Biochemist: The target is a HicB family antitoxin from a type II toxin-antitoxin system of Eubacteriales.

Target sequence: MDKLYYPAIMHPEDEGGYSVWLHDVSGCISQGETLPEAVENIKDALGLYYEDAAEGKSTLPAPSAPNGAELESGEFVVMIEFSPSEYLKASSTKAVKKTLSIPAWLNNMAEAQQLNFSAVLQSALVERLNAGLSE

Starting nanobody, numbered sequentially along the chain: EVQLVESGGGLVQPGGSLRLSCTASGMPKNPVRWGWYRQAPGNQRELAATIFYDVFINYADSVKGRFTISRDKNTVYLQMNSLKPEDTAVYYCHLELHRRGGGSEDYWGQGTQVTVSS

Structural biologist: Every structure and effect here comes from computational prediction, with nothing measured in a lab.

Biochemist: The binder's Tyr53, in CDR2, rests against target Gly27, Cys28, Leu48 and Tyr49 and hydrogen bonds to the backbone of Ala45. Evaluate Tyr53 to Thr: better binder, worse or equivalent?

Structural biologist: A far worse binder, by prediction, so the starting design remains our baseline. The mutant has no reliable placement on the target. Threonine is probably too short to cover the surface under the ring.

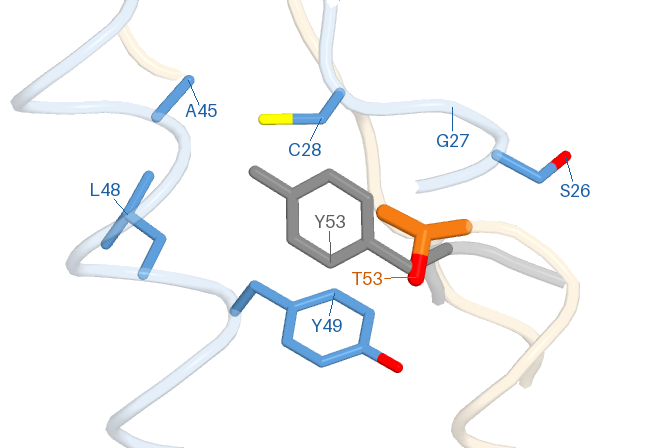
Tyr53 to Thr near target Gly27, Cys28, Leu48 and Tyr49, with the old side chain gray, the new one orange and target residues blue. Dashes in these pictures mark polar contacts in a single prediction; the text counts only contacts that most of the models share.

Biochemist: Lys29, in CDR1, forms a salt bridge with target Glu13, hydrogen bonds to Ser19, and lies against Ser19, Ile29 and Gln31. True or false: Lys29 to Arg would boost affinity.

Structural biologist: False; predicted affinity stays about level, and the baseline keeps lysine. Arginine retains only the packing against target Ser19, which suggests that lysine's polar bonds are dispensable.

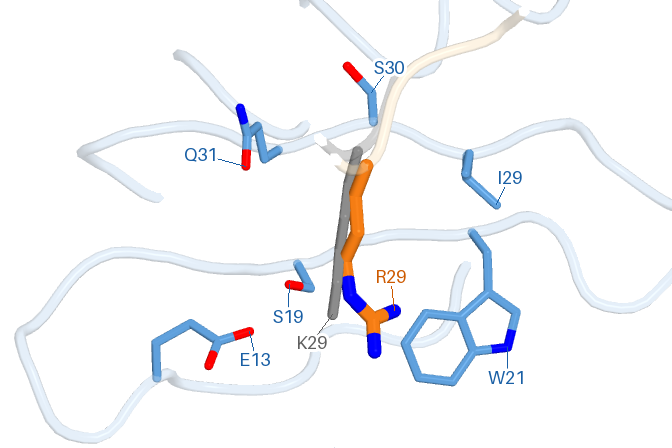
Lys29 to Arg beside target Glu13, Ser19, Ile29 and Gln31.

Biochemist: Back at the ring covering target Gly27, Cys28, Leu48 and Tyr49, does Tyr53 to Gln strengthen or weaken the complex?

Structural biologist: It greatly weakens the modelled complex and is dropped. No convincing arrangement emerges. Glutamine can hydrogen bond, but its flexible amide is presumably a poor substitute for a broad aromatic face.

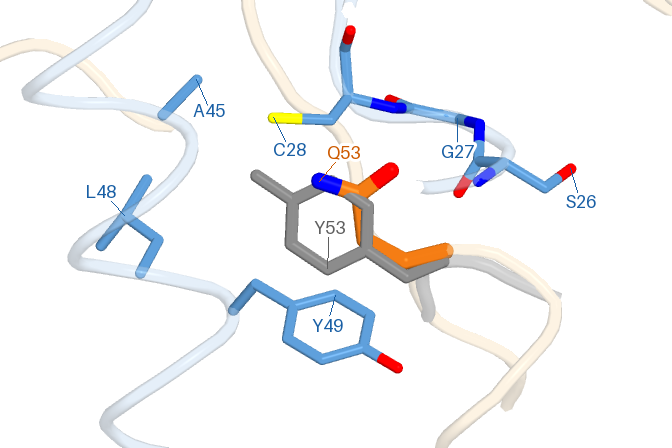
Tyr53 to Gln among target Cys28, Ala45, Leu48 and Tyr49.

Biochemist: Phe56, also in CDR2, sits on the target's helical residues Tyr49, Asp52 and Ala53. What consequence does Phe56 to Ile have?

Structural biologist: Predicted binding becomes much weaker, so phenylalanine stays. The mutant's contacts are uncertain. Since isoleucine is also hydrophobic, I infer that the ring's reach and flat shape matter.

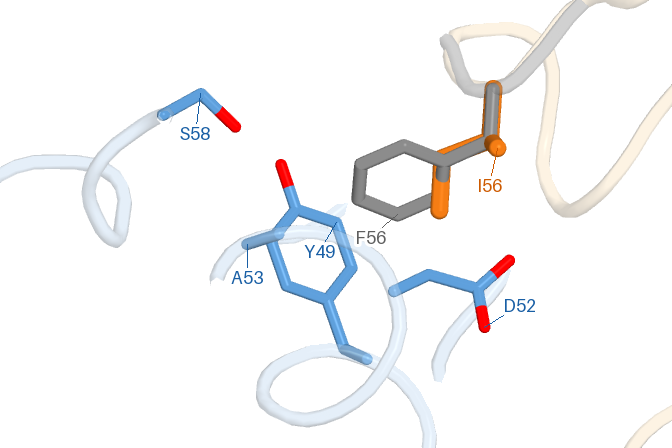
Phe56 to Ile beside target Tyr49, Asp52 and Ala53.

Biochemist: In CDR1, Asn30 grazes the target strand at Ile29, Ser30 and Gln31, while Pro31 meets the helix at Ala45 and Leu48. Does Asn30 to Tyr with Pro31 to Leu undermine what the baseline does well?

Structural biologist: Yes, severely, in the prediction, and neither is kept. The binder finds no dependable position. Larger side chains might crowd the interface, or losing proline might loosen the loop, but the effects cannot be separated.

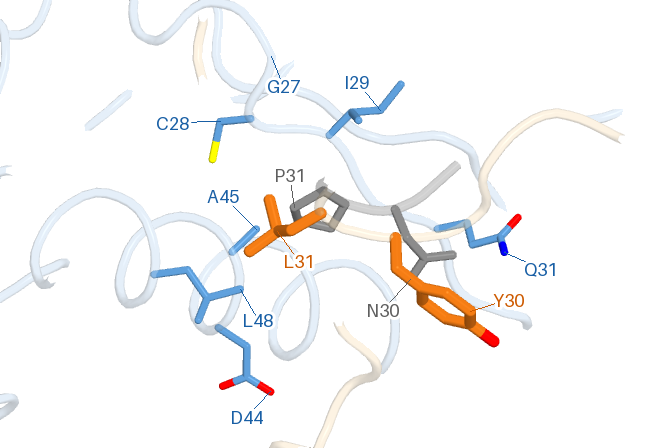
Asn30 to Tyr and Pro31 to Leu near target Ile29, Gln31, Ala45 and Leu48.

Biochemist: Suppose the baseline acquires Phe56 to Met, at the contact with target Tyr49, Asp52 and Ala53, plus Gly101 to Asn, where CDR3 brushes target Asp44. Which way would binding move?

Structural biologist: Downward, by prediction, so the baseline stands. The docking is too uncertain to read. Flexible methionine may imitate the ring imperfectly, though the asparagine could also contribute.

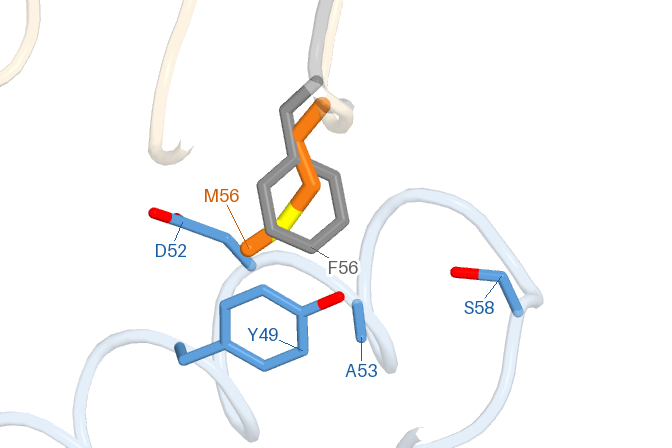
Phe56 to Met with target Tyr49, Asp52 and Ala53.

Biochemist: Binder Pro31 and Tyr53 both touch target Ala45 and Leu48, with the tyrosine also covering Gly27, Cys28 and Tyr49. How do you evaluate Pro31 to Ile with Tyr53 to Lys: better, worse or equivalent?

Structural biologist: Far worse, as computed, and both are discarded. There is no trustworthy pose. Putting a charge on a largely nonpolar patch is a plausible cost, as is removing proline's constraint on the backbone.

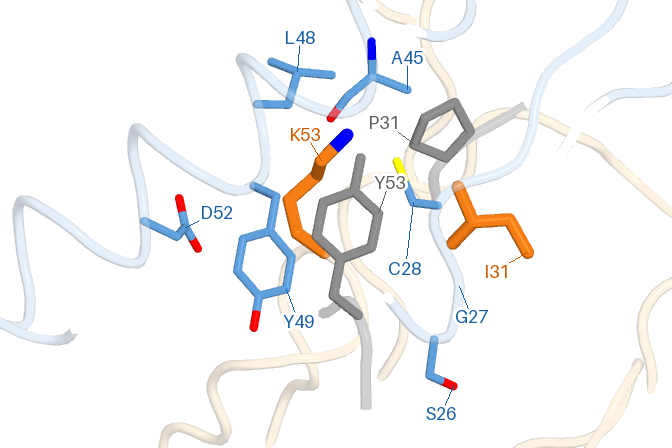
Pro31 to Ile and Tyr53 to Lys near target Cys28, Ala45, Leu48 and Tyr49.

Biochemist: Asp106, in CDR3, forms a salt bridge with target Lys97, and binder Phe56 leans on the helix around Tyr49. True or false: Phe56 to Leu with Asp106 to Asn would raise affinity.

Structural biologist: False; expected affinity falls sharply, and the baseline is unchanged. The mutant cannot be placed with confidence. It gives up both a ring and a charge pairing, and either loss could be responsible.

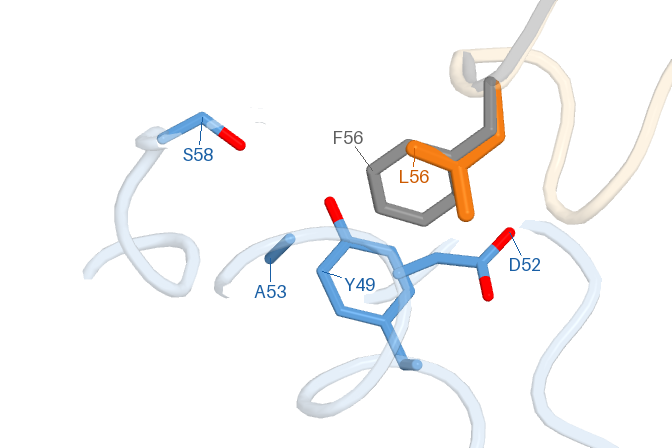
Phe56 to Leu beside target Tyr49, Asp52 and Ala53.

Biochemist: Take Asn30 to Ala, at the light contact with the target strand, together with Tyr53 to Arg, on the patch around target Cys28 and Leu48. Does that strengthen or weaken the complex?

Structural biologist: Neither, according to the prediction, and it is not adopted. However, the binder docks differently. Arg53 hydrogen bonds to target His11, lies against His11 and Trp21, and forms a salt bridge with Glu72, while Ala30 just reaches target Gln31. The tie therefore gives no evidence that arginine suits the original patch.

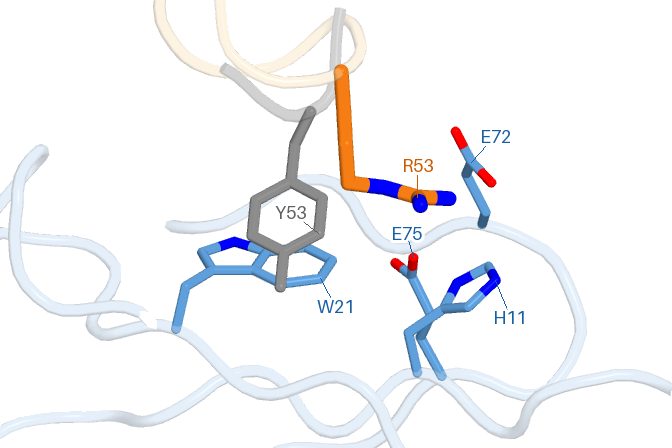
Tyr53 to Arg with target His11, Trp21 and Glu72.

Biochemist: Binder Tyr53 has its ring contacts and its hydrogen bond to target Ala45, and Gly101 only skims target Asp44. What follows from Tyr53 to Phe with Gly101 to Lys?

Structural biologist: Predicted binding becomes much stronger, and this mutant is the new baseline. Phe53 still covers target Gly27, Cys28, Leu48 and Tyr49, without the hydrogen bond. Lys101 rests against target Asp44 and makes a backbone hydrogen bond to it, though no salt bridge appears. Phenylalanine may preserve the fit while avoiding the cost of burying a hydroxyl, and lysine may add a foothold on the helix. Neither can be credited alone.

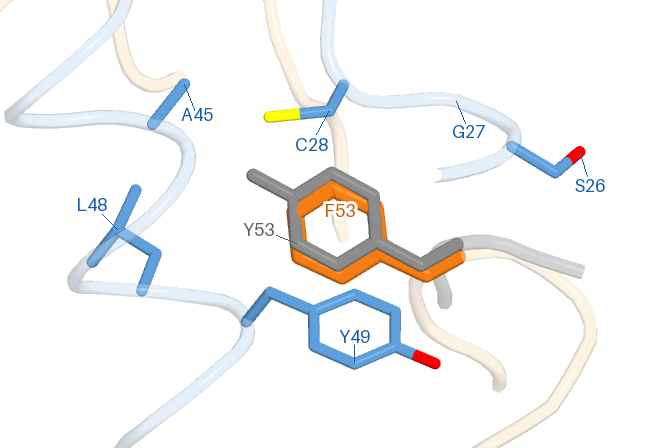
Tyr53 to Phe among target Gly27, Cys28, Leu48 and Tyr49.

Biochemist: In this baseline, binder Lys29 pairs with target Glu13 and touches target Ile29. Does Lys29 to Phe undermine what already works?

Structural biologist: No, it builds on it. Computed binding improves, and Phe29 joins the baseline. The salt bridge goes, but the ring spreads over target Ser19, Trp21, Ile29 and Ser30. Covering these strands, with their hydrophobic tryptophan and isoleucine, is probably worth more than a charge pair that competes with water.

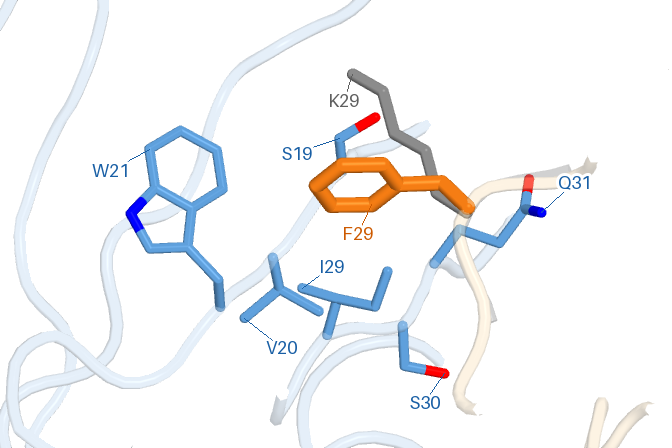
Lys29 to Phe beside target Ser19, Trp21, Ile29 and Ser30.

Biochemist: Binder Asn30 now hydrogen bonds to target Gln31. If the baseline acquires Asn30 to Glu, where would binding go?

Structural biologist: Steeply downward, in the prediction, so asparagine stays. No clear binding mode survives. Glutamate is longer and charged, and its side chain cannot donate a hydrogen bond, any of which might spoil that contact.

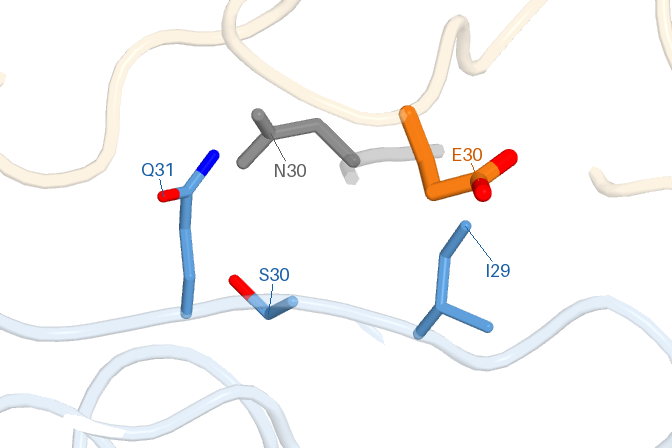
Asn30 to Glu near target Ile29, Ser30 and Gln31.

Biochemist: Arg33, in CDR1, forms a salt bridge with target Asp52, while Arg100, in CDR3, lightly contacts target Asn41 and Asp44. Evaluate Arg33 to Leu with Arg100 to His: better, worse or equivalent?

Structural biologist: A much worse predicted binder, so both arginines remain. The mutant's position is unresolved. I suspect the lost salt bridge, since Arg100 makes so little contact, but neither mutation is seen alone.

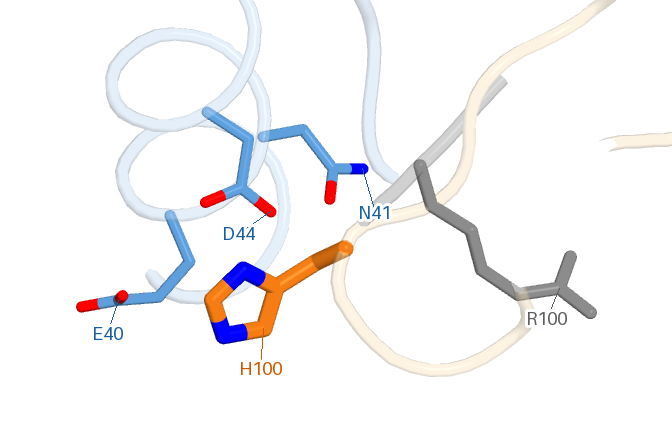
Arg100 to His near target Glu40, Asn41 and Asp44.

Biochemist: Binder Phe56 still lies on target Tyr49, Asp52 and Ala53. True or false: Phe56 to His would increase affinity.

Structural biologist: False; modelled affinity drops a long way, and Phe56 is retained. There is no reliable pose to inspect. Histidine is flat and aromatic but smaller and more polar, so the site seems to want size and hydrophobicity as well as a ring.

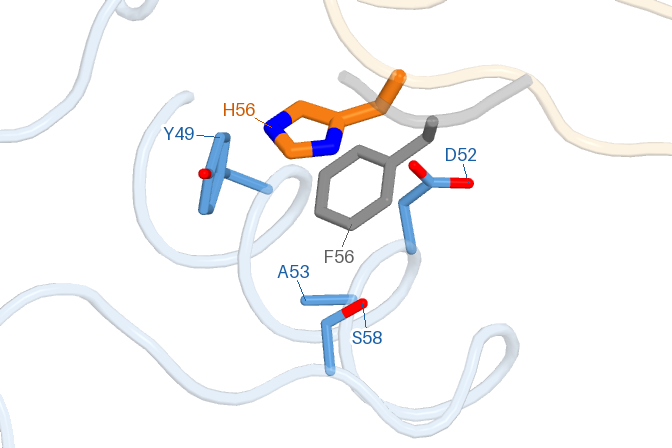
Phe56 to His with target Tyr49, Asp52 and Ala53.

Biochemist: Binder Phe29 spans target Ser19, Trp21, Ile29 and Ser30. Does Phe29 to Leu strengthen or weaken the complex?

Structural biologist: It weakens the predicted complex, so the ring stays. Leucine holds on only to target Ile29. That supports the idea that phenylalanine helps through broad coverage of the strands, which a smaller hydrophobic group cannot supply.

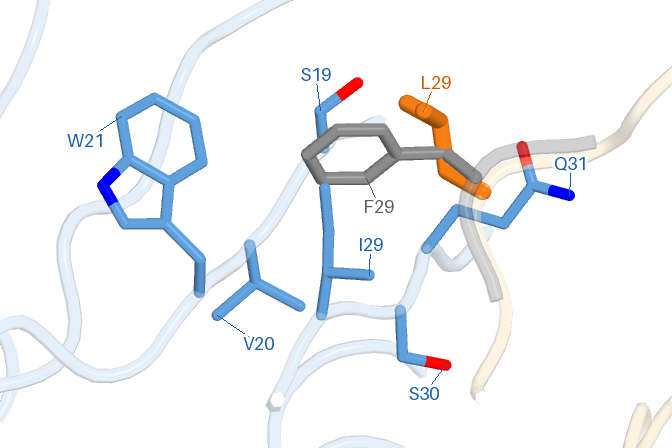
Phe29 to Leu beside target Ser19, Trp21, Ile29 and Ser30.

Biochemist: Binder Phe53 bridges the target's loop at Gly27 and Cys28 and its helix at Leu48 and Tyr49. What does Phe53 to Leu do to binding?

Structural biologist: Binding is expected to become far weaker, and the mutation is rejected. The binder has no well-defined placement. As with threonine and glutamine, the missing ring is the likely problem, and hydrophobicity alone apparently cannot compensate.

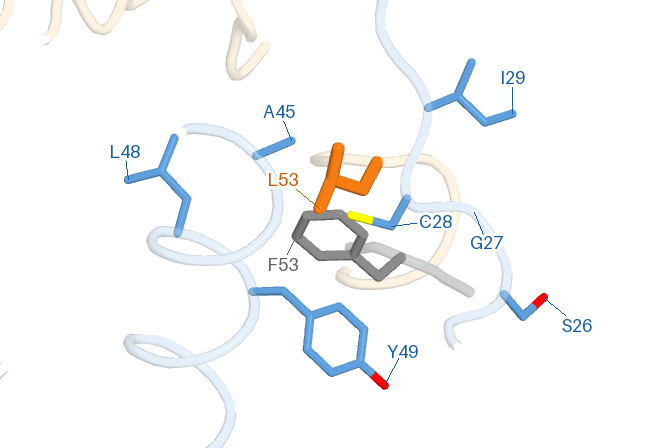
Phe53 to Leu among target Gly27, Cys28, Leu48 and Tyr49.

Biochemist: With binder Asn30 bonded to target Gln31, and Phe56 against target Tyr49, Asp52 and Ala53, does Asn30 to Leu plus Phe56 to Lys undermine the baseline?

Structural biologist: Yes, predicted binding suffers heavily, and neither is carried forward. No credible docking remains. Leucine cannot make asparagine's side-chain hydrogen bond, and lysine lacks the ring, whatever attraction it might have for target Asp52. Either could explain the loss.

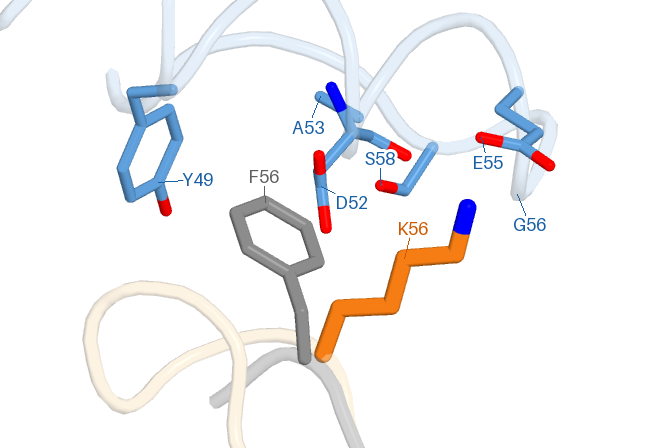
Phe56 to Lys near target Tyr49, Asp52, Ala53 and Glu55.

Biochemist: Which design comes out best overall?

Structural biologist: The one carrying Lys29 to Phe, Tyr53 to Phe and Gly101 to Lys. It is predicted to bind far better than the start, although confidence in its interface is only moderate.

Its sequence: EVQLVESGGGLVQPGGSLRLSCTASGMPFNPVRWGWYRQAPGNQRELAATIFFDVFINYADSVKGRFTISRDKNTVYLQMNSLKPEDTAVYYCHLELHRRKGGSEDYWGQGTQVTVSS

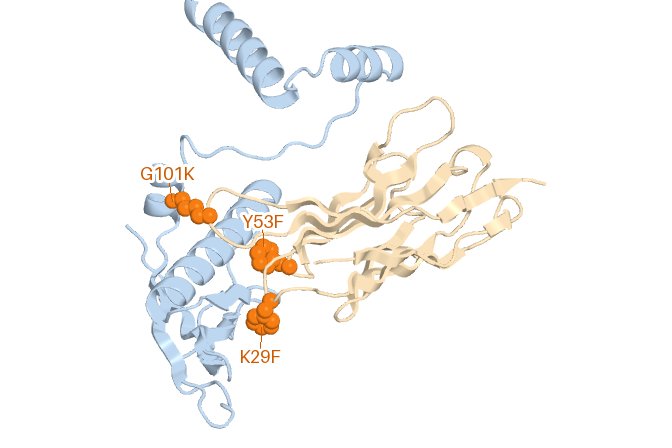
The whole final complex, with the target pale blue, the binder pale orange, and the changed side chains Phe29, Phe53 and Lys101 as orange spheres.

Biochemist: So what does this target want from a binder?

Structural biologist: The predictions favor three hydrophobic rings on the binder: Phe29 across the target strands around Trp21 and Ile29, Phe53 between the Cys28 loop and the Leu48 helix, and Phe56 against Tyr49, Asp52 and Ala53. Binder Pro31, Phe52, Val55 and His98 add packing along that helix.

Around the rings, they favor a short neutral amide at binder position 30 for target Gln31, arginine at 33 for target Asp52, and lysine at 101 against target Asp44. The cases for Pro31, Arg33 and Lys101 are less certain because they rest on paired mutations.

They argue against aliphatic or polar replacements for the rings at 53 and 56 in this binding mode, against shrinking Phe29 to leucine, and against glutamate at 30. A hydroxyl at 53 and a salt bridge from 29 both appear expendable when a ring covers the surface.